# Walking a Helical Binder Across a Greasy Membrane-Protein Face

The target is a DUF1360 domain-containing protein, and the site is a chemical problem of two halves. Most of it is a greasy helical surface lined with leucines, plus the target's Met79, Val87 and Trp93, which calls for well-fitted nonpolar side chains. At one edge sit the target's Asp2, Thr72 and Arg75, which can offer charge pairing and hydrogen bonds. The binder is a minibinder that lays two helices across both halves. Helix 1 runs from the polar edge toward the target's Trp93, and helix 2 runs back.

No one has measured binding here: every structure and every outcome below is computed by a prediction model.

Target sequence: MDPVVFLLSLGAICRITRFITKDVLAAGLRTWVADHFGDESRPAYLVTCGWCTGIWASASVVPLAFLAGDTTVFRAVAMVLTLSYLVGLASTWLD

Starting binder, the first current lead: HHEEHEKELEIILLSFFLKSLTALAKPLEAAAEKSPEDAPKMKAVIDLIDLMATVTEAELQKQQ

Co-folded model of the target and the binder:
């Protein structure tokens, strides 16, 4: 696996995890899970815990990196996700 | 013919990514000097951005 593909995969995993667990856009998903399974259910915990969601995001992204990591589409999407994560992280200090 | 276009796209993407990483690192370095209590966390992020930029530049050189 190329070093650039590895780092892009890491950034993408971080962005997906933050999106699912923290982002306002995914708040509907978290609310839906809580409504159907209960606030203290295992599915509700899964979508709110960064460590738990990160495992599943890794399990999705790493195989894609091995199968399609040399494609322009994968790299472009991962670059977008990585930059979005880094900008979001930096905004806590610059804003 | 197909591969030639894909290499051109890869060079454009890598260049854009490298410029974006560099542009993000500069204000973070400046902000870290102003906030010593957050500086260790910010340095970790700056180091990650530098690593990504170094690897991206190396890949860009391979494509050219």
């Amino acid at each position: 696996m190329d070093p650039v593909v590895f780092l892009l995969s890491l950034g993408a995993i971080c962005r997906i995890t933050r999106f699912i667990t923290k982002d306002v856009l995914a708040a509907g998903l978290r609310t839906w899970v809580a409504d159907h399974f209960g606030d203290e259910s295992r599915p509700a915990y899964l979508v709110t815990c960064g460590w738990c969601t990160g495992i599943w995001a890794s399990a999705s992204v790493v195989p894609l990196a091995f199968l399609a990591g040399d494609t322009t589409v994968f790299r472009a999407v991962a670059m977008v996700l990585t930059l979005s994560y880094l900008v979001g992280l930096a905004s806590t200090w610059l804003d | 013919h197909h591969e030639e276009h894909e290499k051109e796209l890869e060079i454009i993407l890598l260049s854009f990514f490298l410029k974006s990483l560099t542009a993000l690192a500069k204000p973070l370095e400046a902000a870290a000097e102003k906030s010593p209590e957050d500086a260790p966390k910010m340095k970790a992020v700056i180091d990650l951005i530098d690593l990504m930029a170094t690897v991206t530049e190396a890949e860009l050189q391979k494509q050219q």

## 1. S20L, M52Y and E59Y

In the starting binder, Ser20 packs against the target's Leu83, and Met52 against Leu7 and Thr82. Glu59 pairs with the target's Arg75 and packs on Val4, but sits near Asp2, a like charge. This mutant swaps all three for larger side chains.

Predicted binding is essentially unchanged, so the current lead stays. Leu20 still meets Leu83. Tyr52 keeps its packing, and its side chain adds hydrogen bonds to the backbone of the target's Leu7 and Gly11. Tyr59 trades the salt bridge for a hydrogen bond to Arg75. Gains and losses may offset each other.

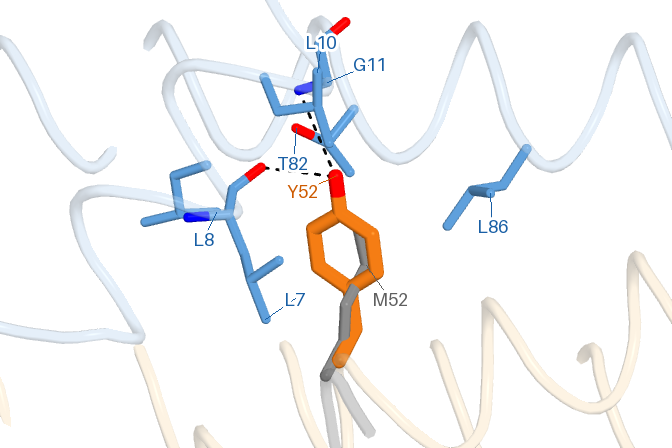
M52Y in close-up: old side chain gray, new one orange, and the target's Leu7, Leu8, Leu10, Gly11, Thr82 and Leu86 blue. In every panel, a dashed line is a polar contact in that particular model; the text follows the consensus of the predictions, so the two can differ.

## 2. D38Y and T56I

Binder Asp38, in the loop between the helices, lies against the target's Trp93. Thr56, on helix 2, only grazes Val4. Both swaps bring in bulkier, less polar side chains.

The pair is predicted to be damaging, and the current lead is kept. The model no longer places the binder with confidence, so there are no new contacts to read, and neither swap can be singled out.

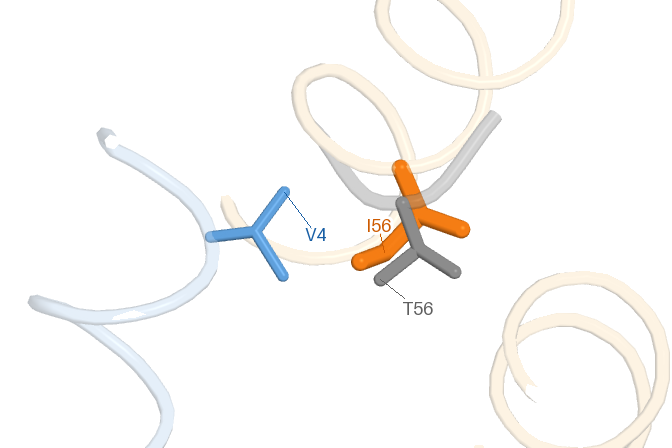
T56I beside the target's Val4.

## 3. E6D, L13M and L24M

All three positions are on helix 1. Glu6 hydrogen-bonds to the target's Thr72, Leu13 packs on Ala76 and Met79, and Leu24 packs on Leu86 and Val87.

The mutant is predicted to be tolerated, with no real change, and the current lead stands. Asp6 loses its steady contact, Met13 reaches further to touch Thr72 and Arg75 as well, and Met24 keeps both of its neighbors. Methionine is nonpolar and flexible, which probably suits this surface.

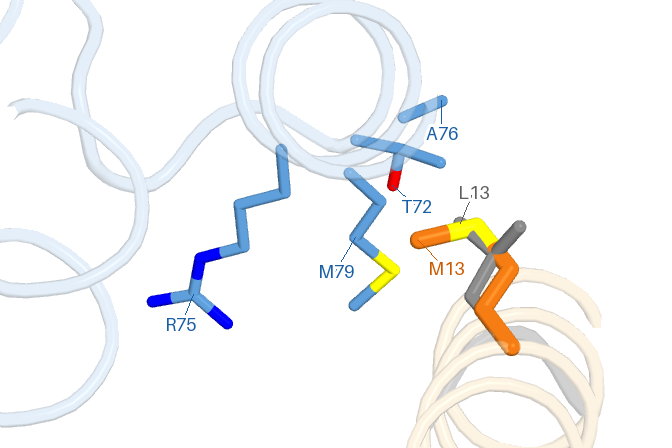
L13M with the target's Thr72, Arg75, Ala76 and Met79.

## 4. L24E and E59K

Leu24 fills the greasy patch at the target's Leu86 and Val87; Glu59 holds the salt bridge to Arg75. One swap puts a negative charge among nonpolar residues, and the other reverses a charge at the polar edge.

This mutant is expected to be a far weaker binder, and the current lead remains. The model finds no dependable placement. A buried charge at 24 and a positive charge facing Arg75 are both plausible causes, but they arrive together.

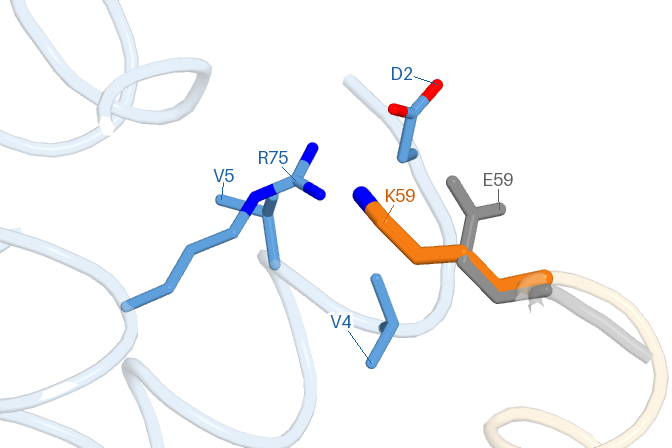
E59K laid onto the earlier design's pose, with the target's Asp2, Val4, Val5 and Arg75.

## 5. L28S and M52L

Leu28 packs on the target's Ala90 and Leu94 near the end of helix 1. Met52 sits on Leu7 and Thr82. The first swap is to a small polar residue, the second to another nonpolar one.

Predicted binding is greatly reduced, and the swaps are dropped. Again the model commits to no pose. Serine's lost greasy surface is the likelier suspect, since M52L stays nonpolar, but the mutant doesn't separate them.

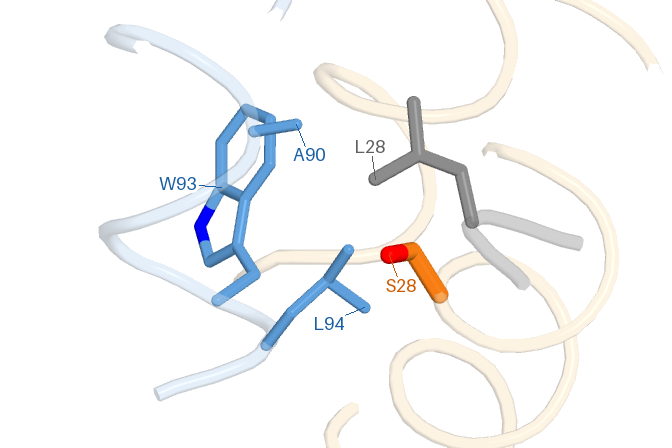
L28S laid onto the earlier design's pose, with the target's Ala90, Trp93 and Leu94.

## 6. F17V, L21Q, L24I and V45E

Phe17 spans the target's Leu8, Met79, Thr82 and Leu83. Leu21 grazes Leu83 and Leu86, Leu24 packs on Leu86 and Val87, and Val45 on Leu89 and Trp93. The swaps shrink Phe17, reshape Leu24, and make positions 21 and 45 polar or charged.

The combination is predicted to be severely damaging, so the current lead is unchanged. No confident complex remains. Lost bulk and added polarity in a nonpolar region could each contribute.

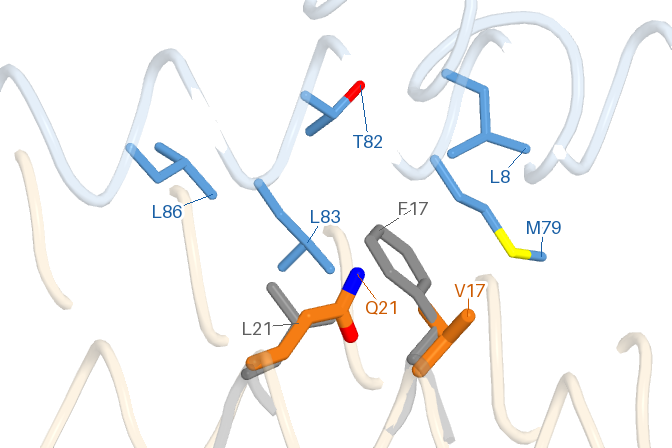
F17V and L21Q laid onto the earlier design's pose, with the target's Leu8, Met79, Thr82, Leu83 and Leu86.

## 7. E10D and I49M

Glu10 hydrogen-bonds to the target's Thr72 and forms a salt bridge with Arg75. Ile49, on helix 2, packs on Leu86. Each swap preserves the character of its side chain.

Predicted binding is unchanged, and the current lead stays in place. Asp10 keeps both polar contacts and Met49 still covers Leu86, as expected when charge and greasiness are conserved.

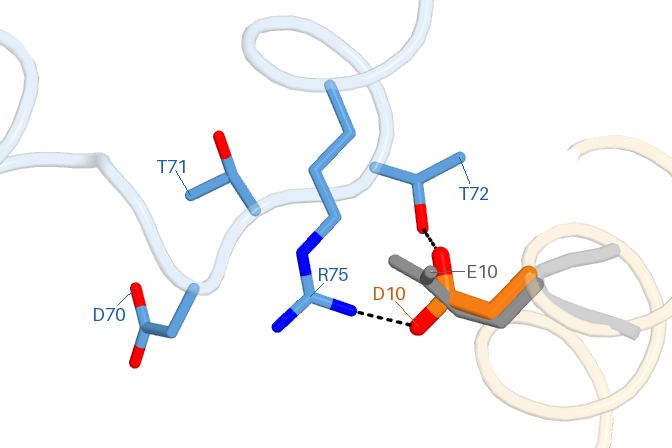
E10D with the target's Asp70, Thr71, Thr72 and Arg75.

## 8. P27R and M52Y

Pro27 packs on the target's Leu94, and Met52 on Leu7 and Thr82. Here M52Y returns, this time beside an arginine swap on helix 1.

The mutant is predicted to be advantageous and becomes the current lead, carrying both swaps forward. Arg27 still packs on Leu94. Tyr52 again hydrogen-bonds to the backbone of Leu7 and Gly11 while keeping its packing. Tyrosine plausibly helps by being both aromatic and polar, yet the same swap brought no net gain in its earlier company, so credit stays shared.

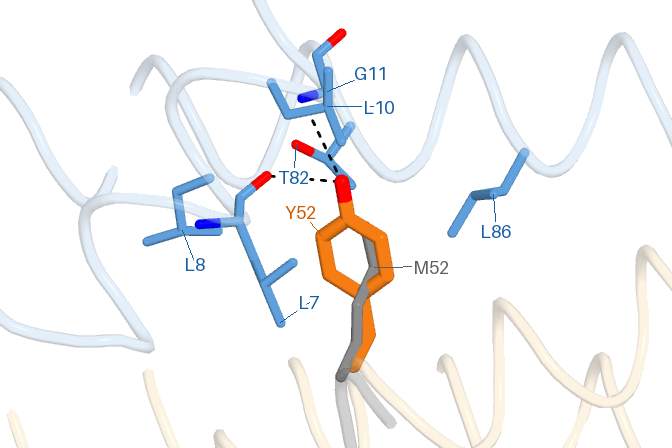
M52Y with the target's Leu7, Leu8, Leu10, Gly11, Thr82 and Leu86.

## 9. F17L and K41I

Phe17 touches the target's Leu8, Met79, Thr82 and Leu83, while Lys41 lies along Trp93. Both swaps install branched nonpolar residues.

Predicted binding falls sharply, and the current lead holds. With no confident pose, the contacts can't explain why; leucine's smaller size at 17 is one possible reason.

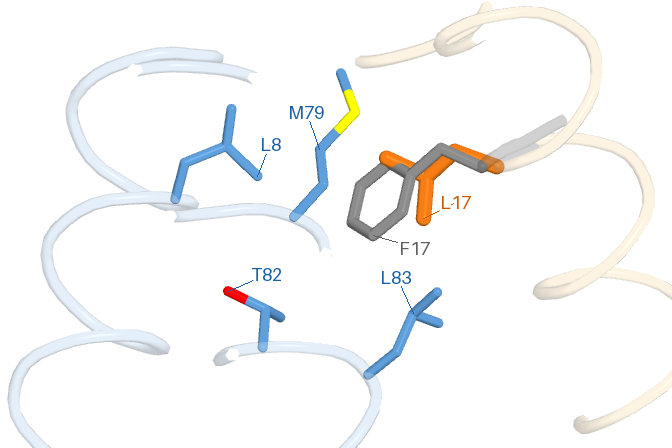
F17L laid onto the earlier design's pose, with the target's Leu8, Met79, Thr82 and Leu83.

## 10. L13I and L51I

Leu13 packs on the target's Ala76 and Met79, and Leu51 on Leu7. Both swaps move a methyl branch without changing size or polarity.

The model sees no meaningful difference, and the current lead is retained. Both isoleucines keep the old contacts, consistent with such a conservative change.

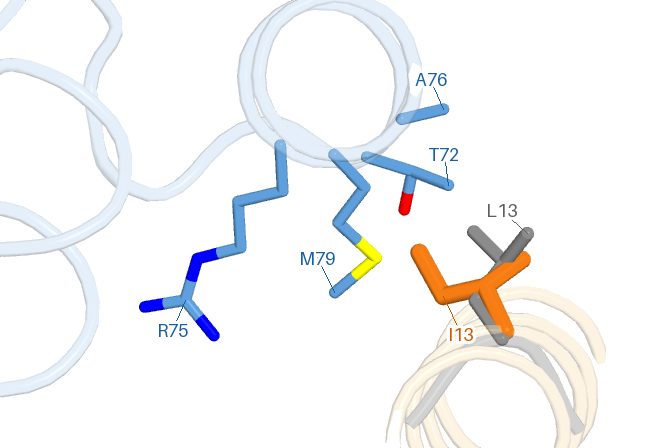
L13I with the target's Thr72, Arg75, Ala76 and Met79.

## 11. L13V, L21I and R27A

Leu13 covers the target's Ala76 and Met79, Leu21 packs on Leu83, and Arg27 on Leu94. This mutant trims 13 and 27 and reshapes 21.

It is predicted to be tolerated, neither stronger nor weaker, so the current lead stays. Val13 and Ala27 keep their partners, while Ile21 only skims Leu83 and Leu86. Small nonpolar residues seem adequate at 13 and 27.

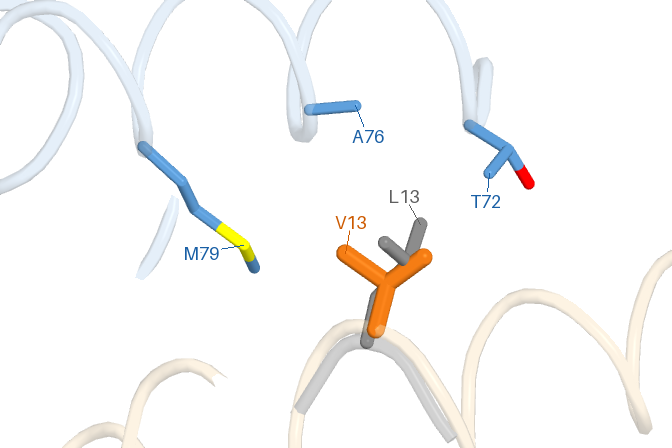
L13V with the target's Thr72, Ala76 and Met79.

## 12. E10M, A31K, K41P and V45L

Glu10 bonds to the target's Thr72 and pairs with Arg75. Ala31 barely reaches Trp93 and Leu94, whereas Lys41 and Val45 both pack on Trp93. The mutant gives up a charge at 10, adds one at 31, and makes 41 and 45 more greasy.

It is expected to be a stronger binder and takes over as the current lead with all four swaps. Met10 packs on Thr72 and Arg75, Lys31 now lies against Trp93, Pro41 stays there, and Leu45 extends to Leu89 and Ala90. Broader nonpolar cover may outweigh the lost salt bridge, though no single swap is isolated.

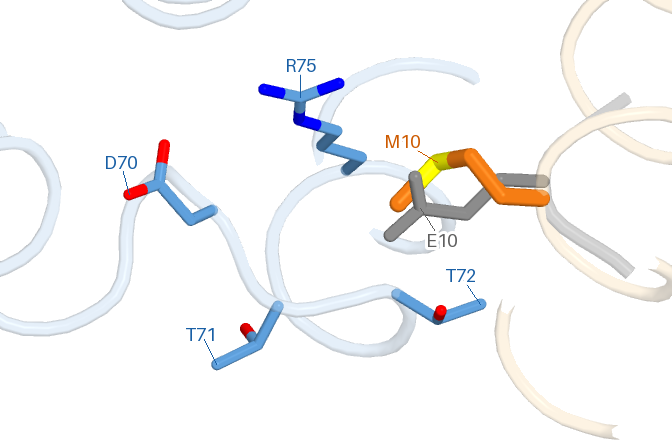
E10M with the target's Asp70, Thr71, Thr72 and Arg75.

## 13. H1S, L14Q and S35D

Leu14 packs on the target's Met79. His1 and Ser35, both in loops, have no steady contact with the target.

Predicted binding is improved, and all three swaps join the current lead. Yet Gln14 merely keeps the Met79 contact, and Ser1 and Asp35 still touch nothing steadily. The contacts don't explain the gain.

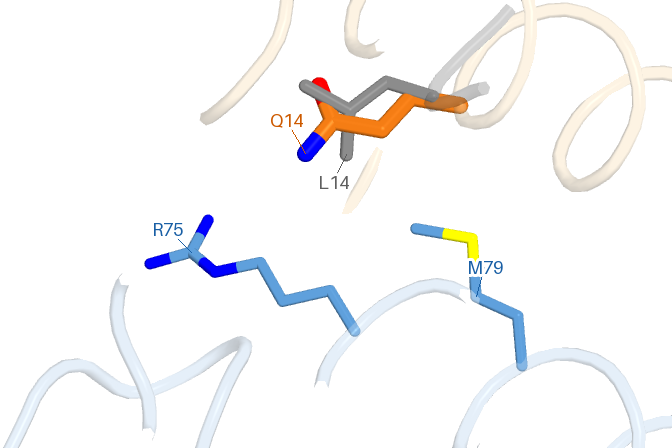
L14Q with the target's Arg75 and Met79.

## 14. F17L and L48E

F17L returns on a changed background, where Phe17 packs on the target's Leu8, Met79 and Thr82. Leu48, on helix 2, packs on Leu86 and is swapped for a charged residue.

The mutant is expected to be a weaker binder, so the current lead remains. Leu17 touches Met79 and Leu83 but loses Leu8 and Thr82, and Glu48 only brushes Tyr85 and Leu86. Less bulk at 17 and a charge beside leucine both fit the drop.

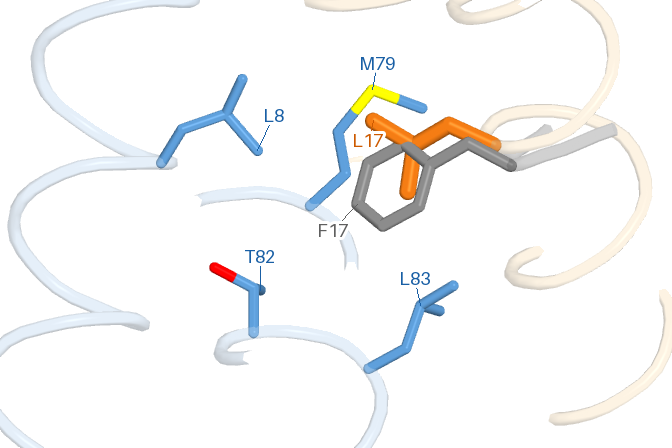
F17L with the target's Leu8, Met79, Thr82 and Leu83.

## 15. Y52M, V55A and E59D

Tyr52 hydrogen-bonds to the backbone of the target's Leu7 and Gly11 and packs on Leu7 and Thr82. Val55 packs on Pro3, Val4 and Leu7, and Glu59 pairs with Arg75.

These swaps together are predicted to be damaging, and the current lead is kept. Met52 packs but loses the hydrogen bonds, Ala55 scarcely touches Val4 and Leu7, and Asp59 retains its contacts. Lost bonding at 52 and lost size at 55 are the likely causes.

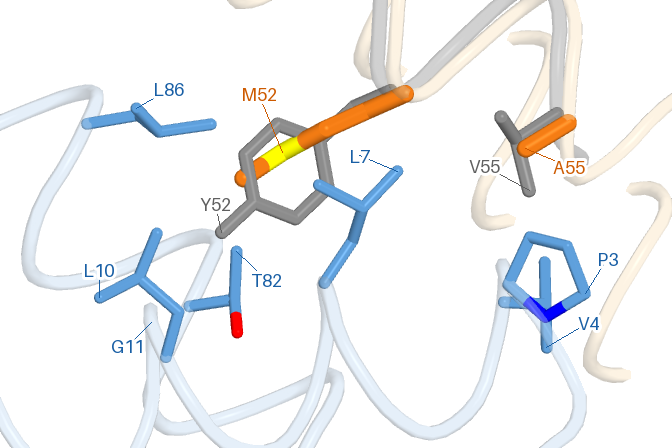
Y52M and V55A with the target's Pro3, Val4, Leu7, Leu10, Gly11, Thr82 and Leu86.

## 16. V55D and E59D

Val55 again starts on the target's Pro3, Val4 and Leu7, and Glu59 on Val4 and Arg75. This time 55 becomes charged.

Predicted binding is heavily reduced, leaving the current lead as it was. Asp55 keeps only Leu7, while Asp59 holds all its old contacts. Suspicion falls on the charge placed among nonpolar neighbors, although the swaps aren't tested apart.

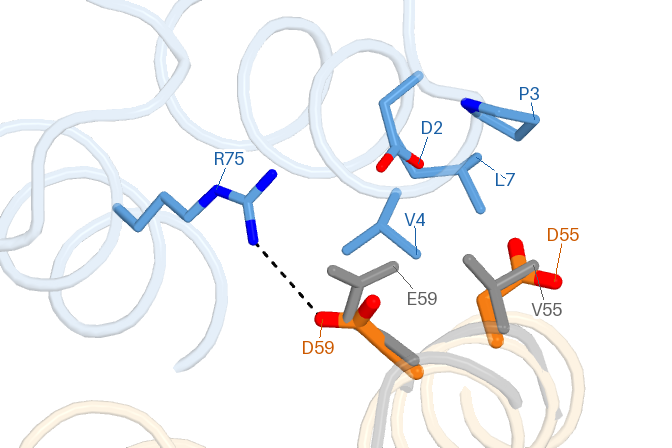
E59D and V55D with the target's Asp2, Pro3, Val4, Leu7 and Arg75.

## 17. L28Y and D38M

Leu28 packs on the target's Ala90 and Leu94, and Asp38 on Trp93. Both swaps enlarge the side chain.

The model expects a weaker binder, and the current lead survives. Tyr28 keeps Ala90 but loses Leu94, Met38 shifts from Trp93 to Leu94, and several helix 1 contacts elsewhere disappear. Extra bulk may disturb the fit here.

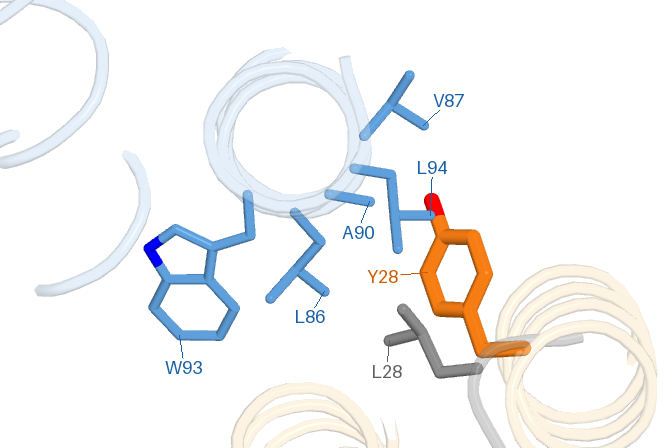
L28Y with the target's Leu86, Val87, Ala90, Trp93 and Leu94.

## 18. L45I and Y52N

Leu45 packs on the target's Leu89, Ala90 and Trp93. Tyr52 combines packing on Leu7 and Thr82 with hydrogen bonds to the backbone of Leu7 and Gly11.

This mutant is predicted to be strongly damaging, so neither swap is carried forward. The confident pose is gone. Asparagine is polar but lacks tyrosine's aromatic ring, a probable weakness, though L45I may contribute.

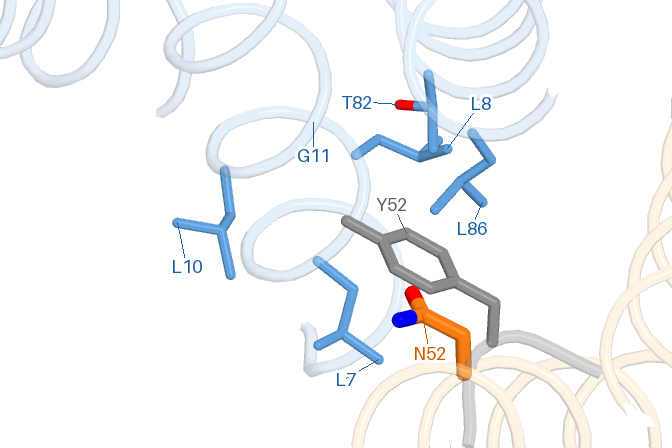
Y52N laid onto the earlier design's pose, with the target's Leu7, Leu8, Leu10, Gly11, Thr82 and Leu86.

## 19. L13I and A32K

In the current lead, Leu13 packs on the target's Ala76, and Ala32 has no steady contact. L13I reappears, now with a lysine swap further along helix 1.

The pair is predicted to be advantageous and becomes the current lead. Ile13 packs on Arg75, Ala76 and Met79; nearby, Gln14 gains a hydrogen bond to Arg75 and Met10 reaches Thr71. Lys32 still touches nothing steadily. Better packing around 13 may help, but L13I was neutral in its earlier pairing, so the cause stays open.

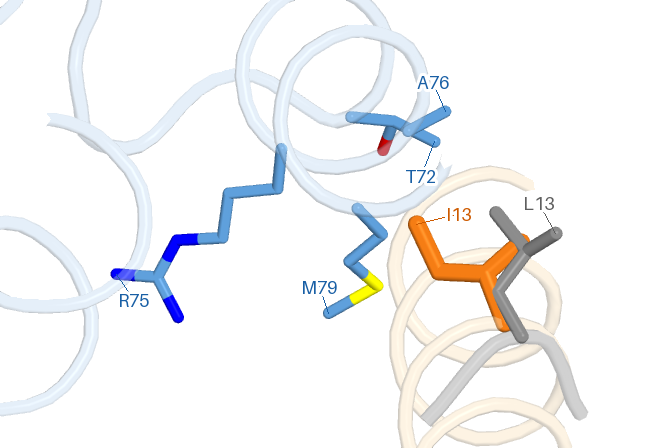
L13I with the target's Thr72, Arg75, Ala76 and Met79.

## The final design

The last mutant is the overall best, with predicted binding far better than the starting binder's and a confidently modelled interface.

Final binder: SHEEHEKELMIIIQSFFLKSLTALAKRLEAKKEKDPEDAPPMKALIDLIDLYATVTEAELQKQQ

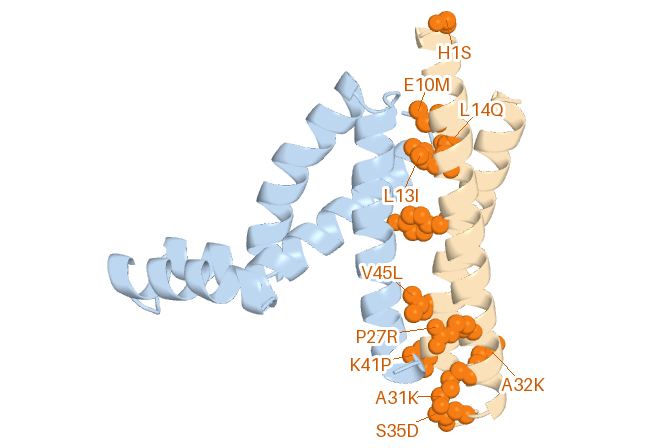
The whole final complex, target pale blue and binder pale orange, with side chains that differ from the start shown as orange spheres.

## What this target wants from a binder

The predictions favor a continuous nonpolar face with selective polar contacts at its edge. On helix 1, position 17 appears to want phenylalanine, which spans the target's Leu8, Met79, Thr82 and Leu83; every mutant with a smaller residue there does worse, though always with other swaps present. Position 24 accepts leucine or methionine, and leucine is the best choice seen at 28. Position 13 is forgiving, taking leucine, methionine, isoleucine or valine.

On helix 2, tyrosine suits 52 because it packs and also hydrogen-bonds to the target's backbone, while valine at 55 covers Pro3, Val4 and Leu7. Leucine at 45 reaches across Leu89, Ala90 and Trp93.

At the polar edge, Glu59 pairs with the target's Arg75. Aspartate keeps that contact and tyrosine can replace it with a hydrogen bond, but lysine appears only in a failed pairing. A charge at 10 seems dispensable, since methionine there belongs to an improved mutant.

What to avoid is charge or strong polarity within the greasy stretch, notably at 24, 45, 48 and 55, and loss of size at 17 and 55. Because swaps nearly always came in groups, these are well-supported suspicions rather than isolated effects, and the gains that came with L14Q and A32K remain partly unexplained.